The starting design was a nanobody modelled against the YlxP-like protein of Listeria kieliensis, with all three CDRs and part of its framework touching the target.

Target sequence: MIIRAVAAEWIIHDAMNLKEKRSVLKRVLTRTRQKYNVSIAETAFKEKWQRTEVSFAVVSDTRVQCEKETEQVLSFLDSFPEWERIKTEADWV

Starting nanobody: QVQLQESGGGLVQPGGSLRLSCAASGRTSGIIYSSWFRQAPGKEREFVATARVKGGRTFYADSVQGRFTVSRDNAKNTVYLQMNSLKPEDTAVYYCAIKILERGGLGPEYWGQGTQVTVSS

In silico complex, binder last:
């Protein structure tokens, strides 16, 4: 059992309040959960409207497969123009 | 295809100022934001500042807030980083990056080659 945990920080460029931030996050997280078998959630900066940390975990039987799925999830998250990834940390659990 | 060229790096004393430029050429329509990152030897690349094209909103890393200013000249497709009150810990290679929205969705991120900034007595 191999687990890769990823935490990424994002800037939500055009959010003018927490409601707009939450709308962006809900859509992104919902679509990610629908497409990928990952546990994903906002894990920091919940009180900031332009900033967030989103974390996810990938489980597989090899490190190579975990890294592949991690890249796929990050690429999908990066496809949303409402936000910009500014930091990424990944670890083996 | 897009090419980015950084300029304006150099050696400066603590407390000094530098202005970095990053000119984008090629297929540059659809740029949605321009960003500055930096990487010091032995450290991971870190975010410095970003500027949104629409609306002109800017964001800064906590470590540079109040000292650095990012701006864009949209007619020239050029982003600038004005760096004031420079400290030795600002020593790094500075990279610009842009993101372009294309008709088929968000395109790849394009990166420059980097410009060295050295802050030393």
């Amino acid at each position: 059992m191999i687990i890769r945990a990823v935490a990424a920080e994002w800037i939500i460029h055009d959010a003018m309040n927490l409601k707009e931030k939450r709308s962006v996050l809900k859509r992104v997280l919902t679509r990610t959960r629908q497409k990928y078998n990952v546990s994903i959630a906002e894990t920091a900066f919940k009180e900031k409207w332009q900033r967030t940390e989103v974390s996810f975990a990938v489980v597989s039987d090899t490190r190579v497969q975990c890294e592949k799925e991690t890249e796929q999830v990050l690429s999908f998250l990066d496809s949303f123009p409402e936000w910009e990834r500014i930091k990424t940390e990944a670890d083996w659990v | 295809q897009v090419q980015l060229q950084e300029s304006g790096g150099g050696l400066v004393q603590p407390g000094g100022s530098l202005r970095l430029s990053c000119a984008a050429s090629g297929r540059t329509s659809g740029i949605i934001y321009s960003s500055w990152f930096r990487q010091a030897p032995g450290k991971e690349r870190e975010f410095v500042a970003t500027a949104r094209v629409k609306g002109g909103r800017t964001f800064y890393a906590d470590s540079v807030q109040g000292r650095f200013t990012v701006s864009r000249d949209n007619a020239k497709n050029t982003v600038y980083l004005q760096m004031n009150s420079l400290k030795p810990e600002d020593t790094a290679v500075y990279y610009c990056a842009i993101k372009i929205l294309e008709r088929g969705g968000l395109g790849p991120e394009y990166w420059g080659q980097g410009t060295q900034v050295t802050v030393s007595s």

Residues are numbered sequentially along each chain, not by an antibody scheme. All structures and binding changes here were computed from predicted interfaces, and none was measured.

In CDR1, Ile32 lay against target Pro81, Tyr33 covered target His13 and Glu84, and Ser35 hydrogen-bonded to that glutamate, as did Thr50 of CDR2. Also in CDR2, Arg52 formed a salt bridge with target Asp14, and Phe59 rested on target Ile11, His13 and Gln50. Framework Phe47 met target Ile86, while Leu106 of CDR3 touched target Ser79 and Pro81.

The L106Y/G107A mutant was predicted to bind about as strongly as the starting design. In CDR3, Tyr106 kept target Ser79 but lost Pro81. Ala107 picked up that proline and made a backbone hydrogen bond to Ser79, where glycine had had no steady contact. Binder Lys99 gained bonds to the target backbone, while Arg52 lost one. The exchanges apparently cancelled, and neither mutation was kept.

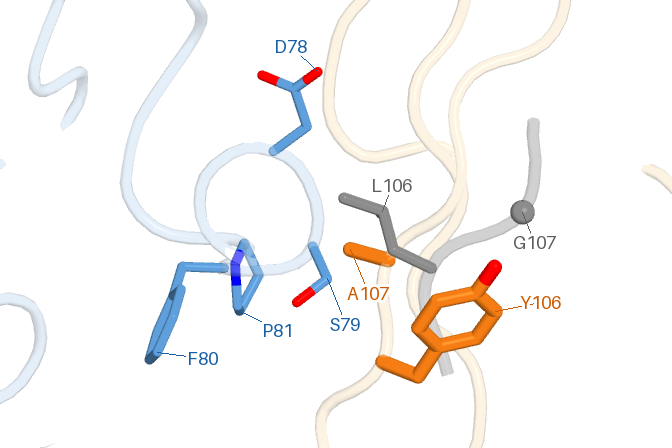
L106Y/G107A beside target Asp78, Ser79, Phe80 and Pro81, with old side chains gray, new ones orange and target residues blue. Here and below, any dashes link polar atoms that lie close in one sampled model; the text counts only contacts that most of the models share.

For Y33L/P108K, the computed verdict was improved binding. Leu33 covered target His13 and Glu84 as tyrosine had, and position 108 in CDR3 had no steady contact before or after. Nearby, binder Lys99 gained hydrogen bonds to the backbone of target Phe80 and Trp83, and Phe47 reached target Ile11. The gain may have come from a resettling of the interface, with neither mutation separately creditable. This mutant became the running best.

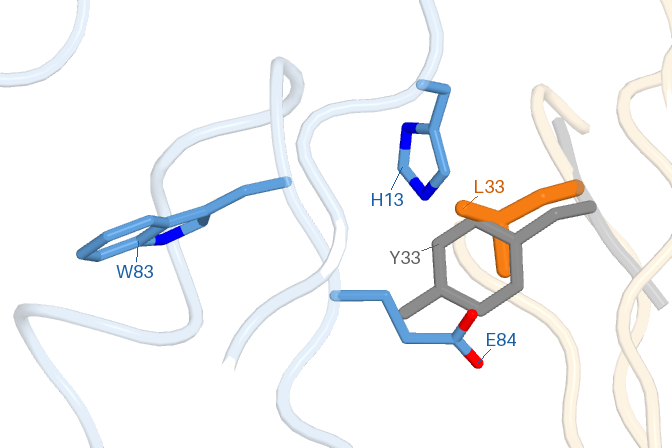
Y33L with target His13, Trp83 and Glu84.

With L33T/G107A, the binder's hold was expected to stay about the same. Thr33 kept target His13 but let go of Glu84, which also lost its hydrogen bonds from binder Ser35 and Thr50 and gained a salt bridge from Lys99. Ala107 added contact with target Pro81, retaining the backbone bond to Ser79 that glycine now made. The running best stood.

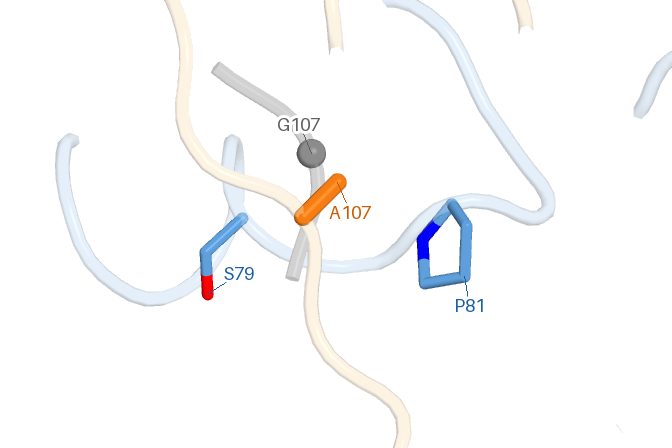
G107A with target Ser79 and Pro81.

The K99F/G107L mutant was predicted to bind far less strongly than the running best, and could not be placed reliably on the target. Lys99, in CDR3, had hydrogen-bonded to the backbone of target Asp78, Phe80 and Trp83. Phenylalanine has no side-chain donor for those carbonyls, and leucine at 107 may have added crowding near target Ser79.

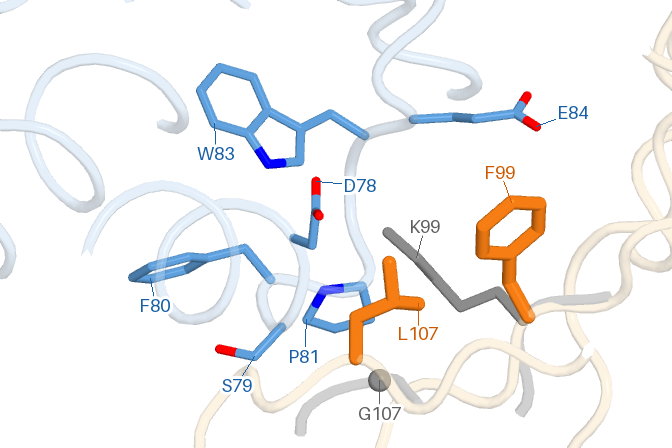
K99F/G107L laid onto the earlier design's pose, with target Asp78, Ser79, Phe80, Pro81, Trp83 and Glu84.

S35G/R52K brought a large predicted loss of binding and no dependable pose. Glycine removed the hydroxyl that had bonded to target Glu84. Lysine preserved the charge at 52, but lacked the flat guanidinium group with which arginine could both lie against target His13 and pair with Asp14. Either loss could have mattered.

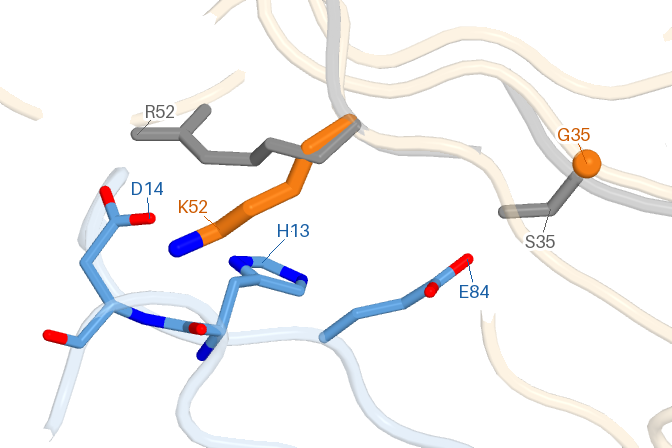
S35G/R52K laid onto the earlier design's pose, with target His13, Asp14 and Glu84.

Given G105L/G107L, the modelled hold loosened sharply. In CDR3, Gly105 had only grazed target Ser79 and Pro81, and Leu105 found no steady partner. Leu107 lay against both but gave up the backbone bond to Ser79, and binder Lys99 lost its bonds to the target backbone. The added bulk seemed to keep the loop from seating closely.

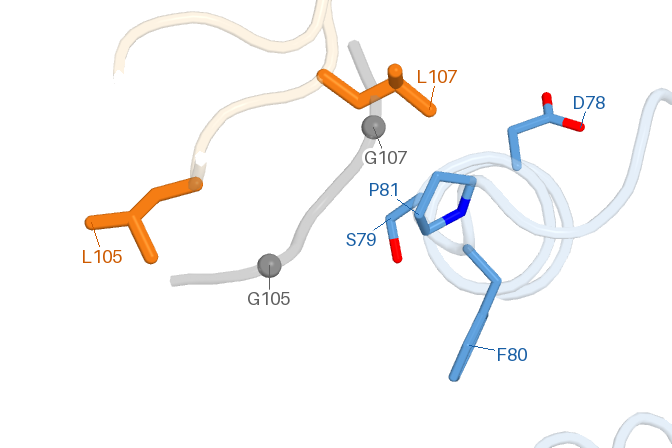
G105L/G107L with target Asp78, Ser79, Phe80 and Pro81.

The I32Q/L106I mutant was computed to bind much more weakly, with its placement uncertain. Glutamine put a polar amide where Ile32 had met the nonpolar ring of target Pro81, and isoleucine moved the branch point of the side chain that had touched target Ser79. Both plausibly disturbed the fit, though no reliable structure showed how.

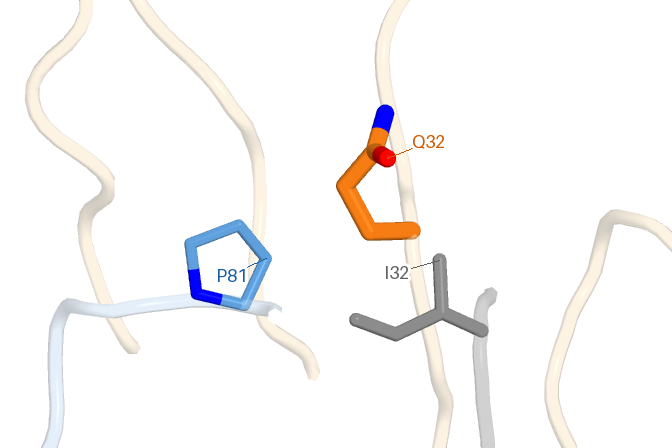
I32Q with target Pro81.

The predicted verdict on S35L/G107L was much worse binding, again without a trustworthy pose. Leu35 could not replace serine's hydrogen bond to target Glu84, and would have set a greasy group beside its charge. Leu107 repeated a substitution that had already accompanied loss of the backbone bond to target Ser79.

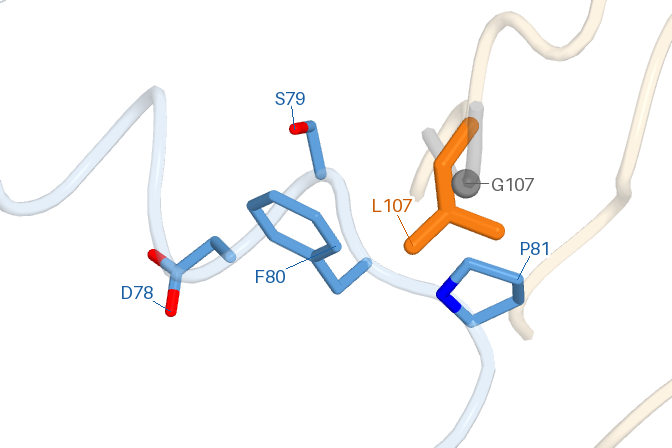
G107L with target Asp78, Ser79, Phe80 and Pro81.

With I32Y/T50A in place, the hold was expected to weaken greatly. Tyr32 still rested on target Pro81, but Ala50 lost threonine's hydrogen bond and packing with target Glu84. Binder Lys99 also lost its bond to target Phe80, and binder Glu109 came close to the like-charged Glu84. That glutamate was probably left in poorer surroundings.

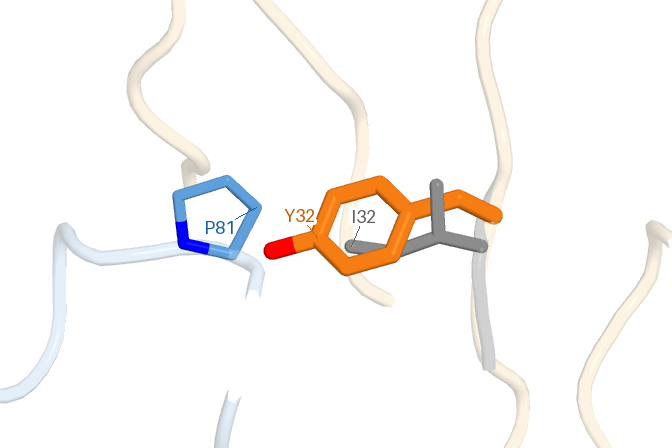
I32Y with target Pro81.

The S35F/G105L mutant was predicted to bind far less strongly than the running best. Phe35 touched target Glu84 but could not hydrogen-bond to it as serine had, while Leu105, like glycine, only brushed target Ser79 and Pro81. Trading a hydroxyl for a bulky ring against a carboxylate was the likelier cause.

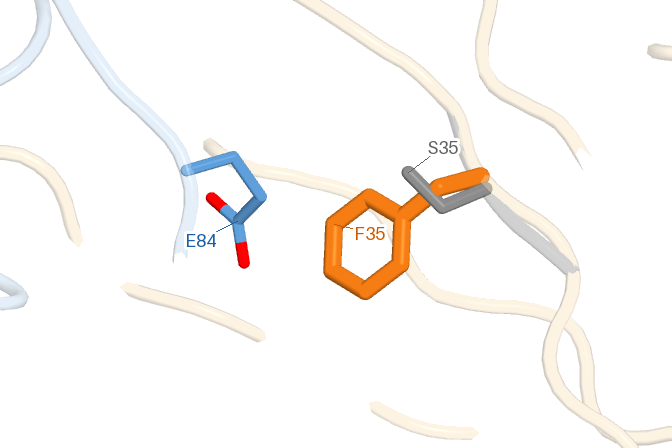
S35F with target Glu84.

For K99Y/E109R, computed binding worsened. Tyr99 hydrogen-bonded to the backbone of target Asp78, Ser79 and Phe80 and leaned on Pro81, but lost lysine's bond to Trp83. In CDR3, Arg109 exchanged a repulsion with target Asp78 for a salt bridge to Glu84, while binder Leu33 lost touch with that glutamate. The favorable-looking charge reversal did not carry the pair, perhaps because a neutral hydroxyl served the carbonyls less well than lysine.

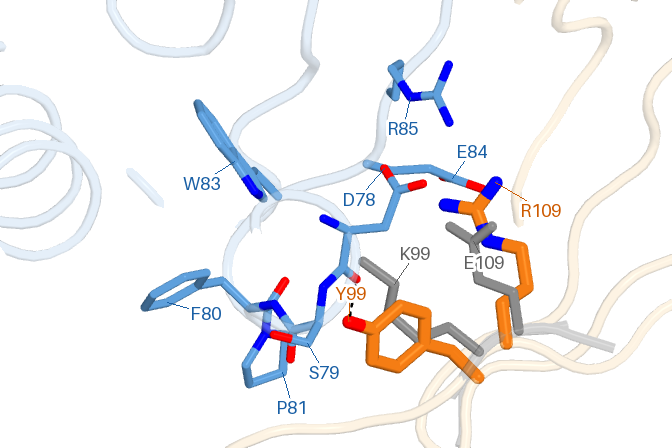
K99Y/E109R with target Asp78, Ser79, Phe80, Pro81, Trp83, Glu84 and Arg85.

Once R57S/K99N was introduced, the modelled hold fell away steeply and no convincing pose emerged. Arg57 in CDR2 had formed a salt bridge with target Asp14, and Lys99 had reached the backbone of target Asp78, Phe80 and Trp83. Both replacements were shorter and neutral, presumably weakening two separate anchors at once.

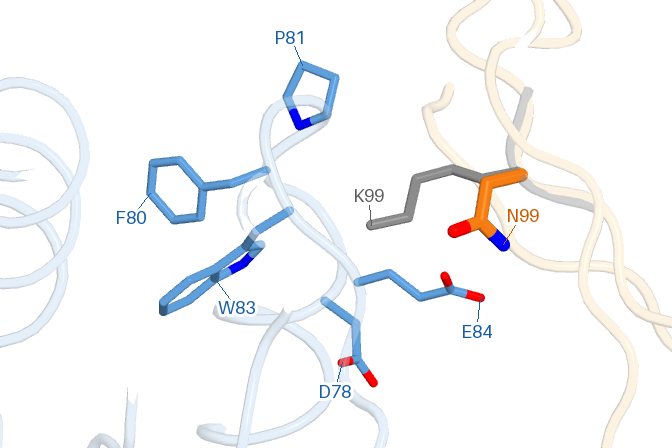
K99N laid onto the earlier design's pose, with target Asp78, Phe80, Pro81, Trp83 and Glu84.

The L33G/L106T mutant was expected to bind much less strongly. Thr106 still touched target Ser79, but Gly33 gave up leucine's contacts with target His13 and Glu84. Binder Ser35 and Thr50 lost their bonds to Glu84, and Glu109 drew near it. Those bonds had also gone in the neutral Thr33 mutant, which suggested that the missing side chain or the unrelieved charge mattered too.

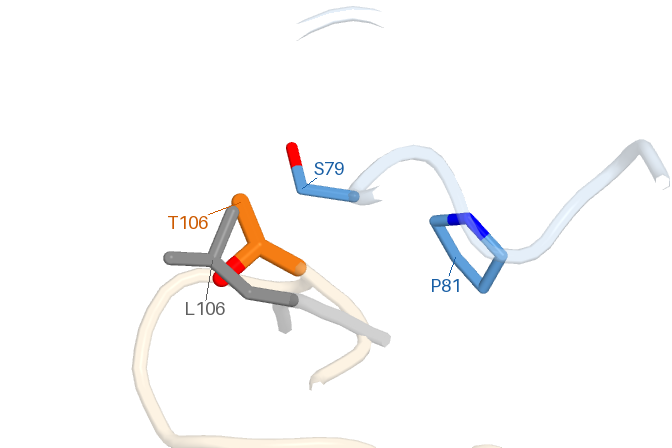
L106T with target Ser79 and Pro81.

I32F/G107V was judged by the model to worsen binding. Phe32 kept isoleucine's contact with target Pro81. Val107 touched target Ser79 and Pro81, but the backbone bond to Ser79 disappeared, along with the bonds from binder Lys99 to the target backbone. The resemblance to Leu107 suggested that this position had room for little beyond a methyl group.

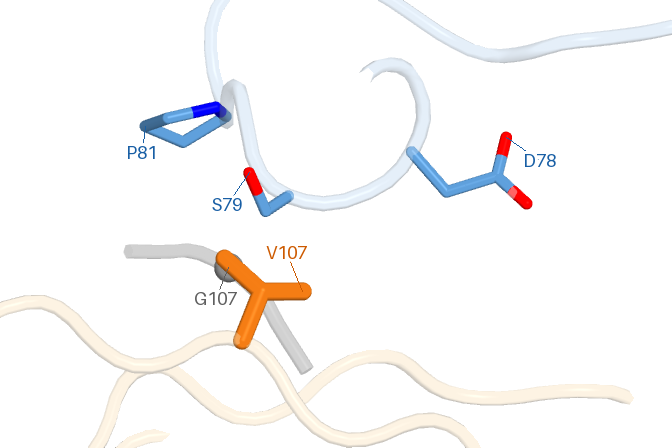
G107V with target Asp78, Ser79 and Pro81.

With S35K/E109A, the predicted hold loosened a great deal. Lys35 replaced serine's hydrogen bond with a salt bridge to target Glu84, Lys99 paired with it too, and Ala109 removed the repulsion with target Asp78. However, binder Thr50 switched from Glu84 to target His13, Leu33 lost that histidine, and Phe47 lost target Ile11. These contacts did not readily explain so large a drop, though lysine may have been too long for the space.

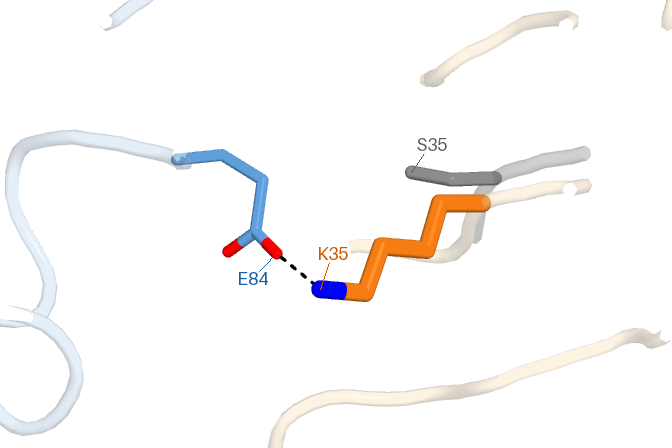
S35K with target Glu84.

The G55T/G107A mutant was predicted to bind more strongly than the running best. In CDR2, Thr55 hydrogen-bonded to and nestled against target Asp14, where glycine had made no steady contact. Ala107 added target Pro81 while preserving the backbone bond to Ser79. Binder Thr50 engaged target His13 and Arg52 regained the Pro81 backbone, although Leu33 lost His13 and Phe47 lost Ile11. Earlier pairs containing G107A had been neutral, hinting at a role for Thr55 without isolating it. Both mutations were carried into the new running best.

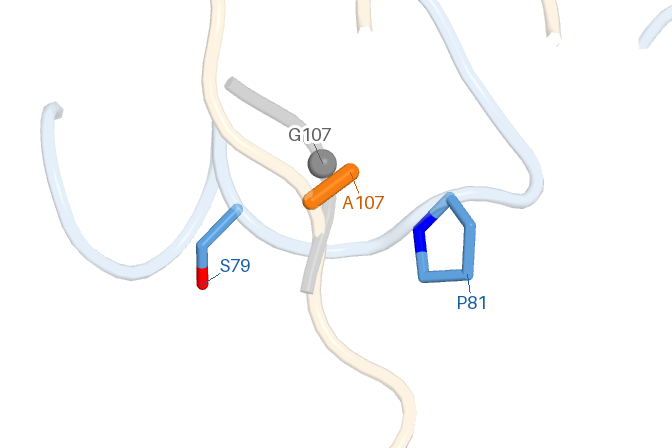
G107A with target Ser79 and Pro81.

For F59Y/K99R, the computed verdict was far weaker binding. Tyr59 kept target Ile11 but lost His13 and Gln50. Arg99 preserved the bonds to the target backbone, yet dropped the salt bridge that Lys99 now made with target Glu84. Binder Thr50 also lost its bond to His13, and Thr55 its packing on target Asp14. Even these conservative changes appeared to unsettle both CDR2 and CDR3.

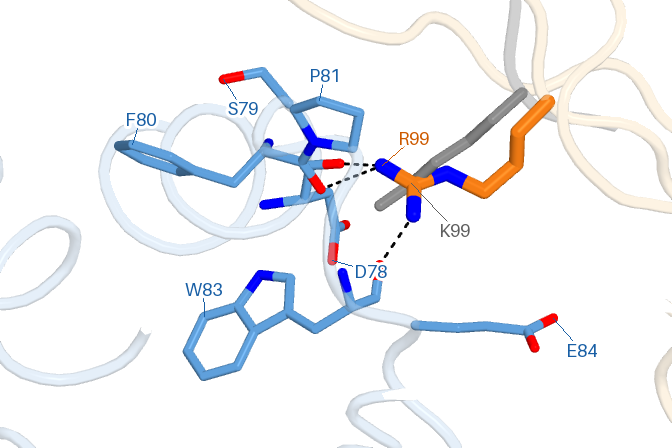
K99R with target Asp78, Ser79, Phe80, Pro81, Trp83 and Glu84.

Given L33P/T50L, the hold was expected to loosen. Pro33 only skimmed target Glu84, which leucine had covered. Leu50 touched target His13 and Glu84 but could not reproduce threonine's hydrogen bond to the histidine. Binder Ser35, Arg52 and Thr55 each lost a hydrogen bond too, and new ones from Arg57 and Gly104 apparently failed to compensate.

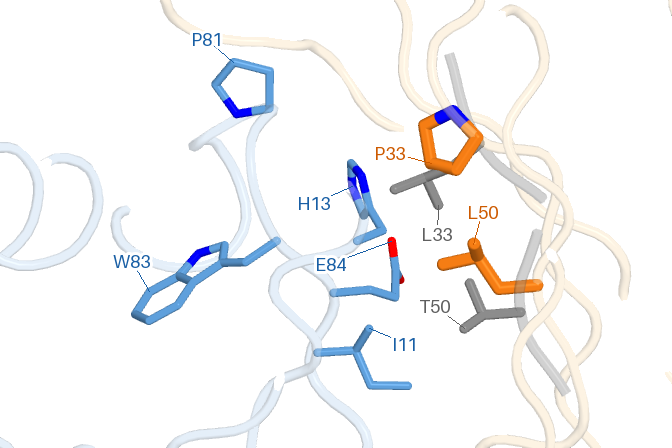
L33P/T50L with target Ile11, His13, Pro81, Trp83 and Glu84.

The R52T/K99D mutant was predicted to bind far less strongly, and its position on the target was unresolved. Threonine lacked the charge and reach with which Arg52 had engaged target His13, Asp14 and the backbone of Pro81 and Glu82. Asp99 would have presented a negative charge to the carbonyls and target Glu84 that lysine had satisfied.

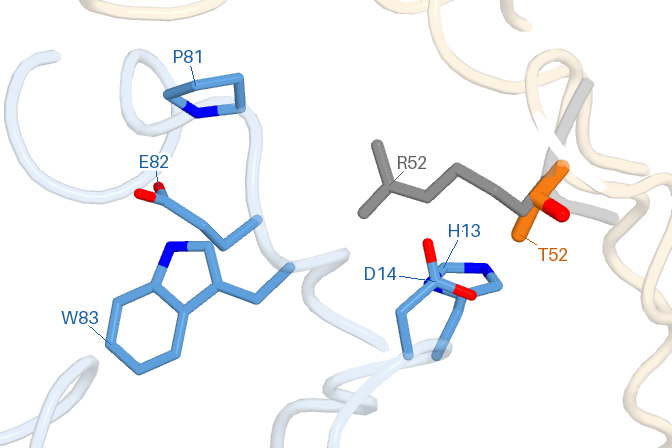
R52T laid onto the earlier design's pose, with target His13, Asp14, Pro81, Glu82 and Trp83.

The best design overall carried Y33L/G55T/G107A/P108K. It was predicted to bind far better than the start, with a confidently modelled interface.

Final nanobody: QVQLQESGGGLVQPGGSLRLSCAASGRTSGIILSSWFRQAPGKEREFVATARVKTGRTFYADSVQGRFTVSRDNAKNTVYLQMNSLKPEDTAVYYCAIKILERGGLAKEYWGQGTQVTVSS

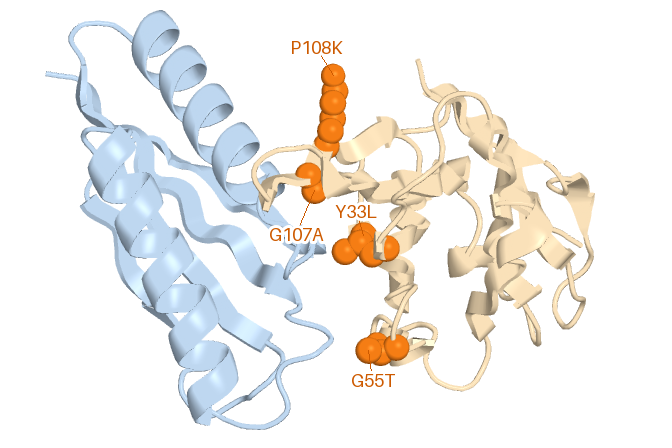
The whole final complex, with the target pale blue, the binder pale orange and side chains that differ from the start as orange spheres.

Mutations always came in pairs, so preferences at single positions remain inferences. The predictions favored a binder that met the target's acids and exposed backbone with well-fitted donors. Lys99 was central, reaching the carbonyls of target Asp78, Phe80 and Trp83 and the charge of Glu84, and every mutant that replaced it fared worse. Glu84 was best served by a small hydroxyl at binder position 35 and leucine at 33. Around target His13 and Asp14, the favored binder set was Thr50, Arg52, Thr55 and Arg57, with Phe59 extending to target Ile11 and Gln50 and Phe47 resting on target Ile86.

At target Ser79 and Pro81, the predictions favored aliphatic contact from binder Ile32, Leu101 and Leu106, with alanine at 107 small enough to preserve the backbone bond. They disfavored valine or leucine at 107, bulk at 35, stripping the side chain from 33, and removing the donors at 50, 52 or 99. Binder Glu109 remained near target Asp78 and Glu84, but neither mutant that relieved this repulsion came out ahead, and new salt bridges did not make up for disturbing the existing fit.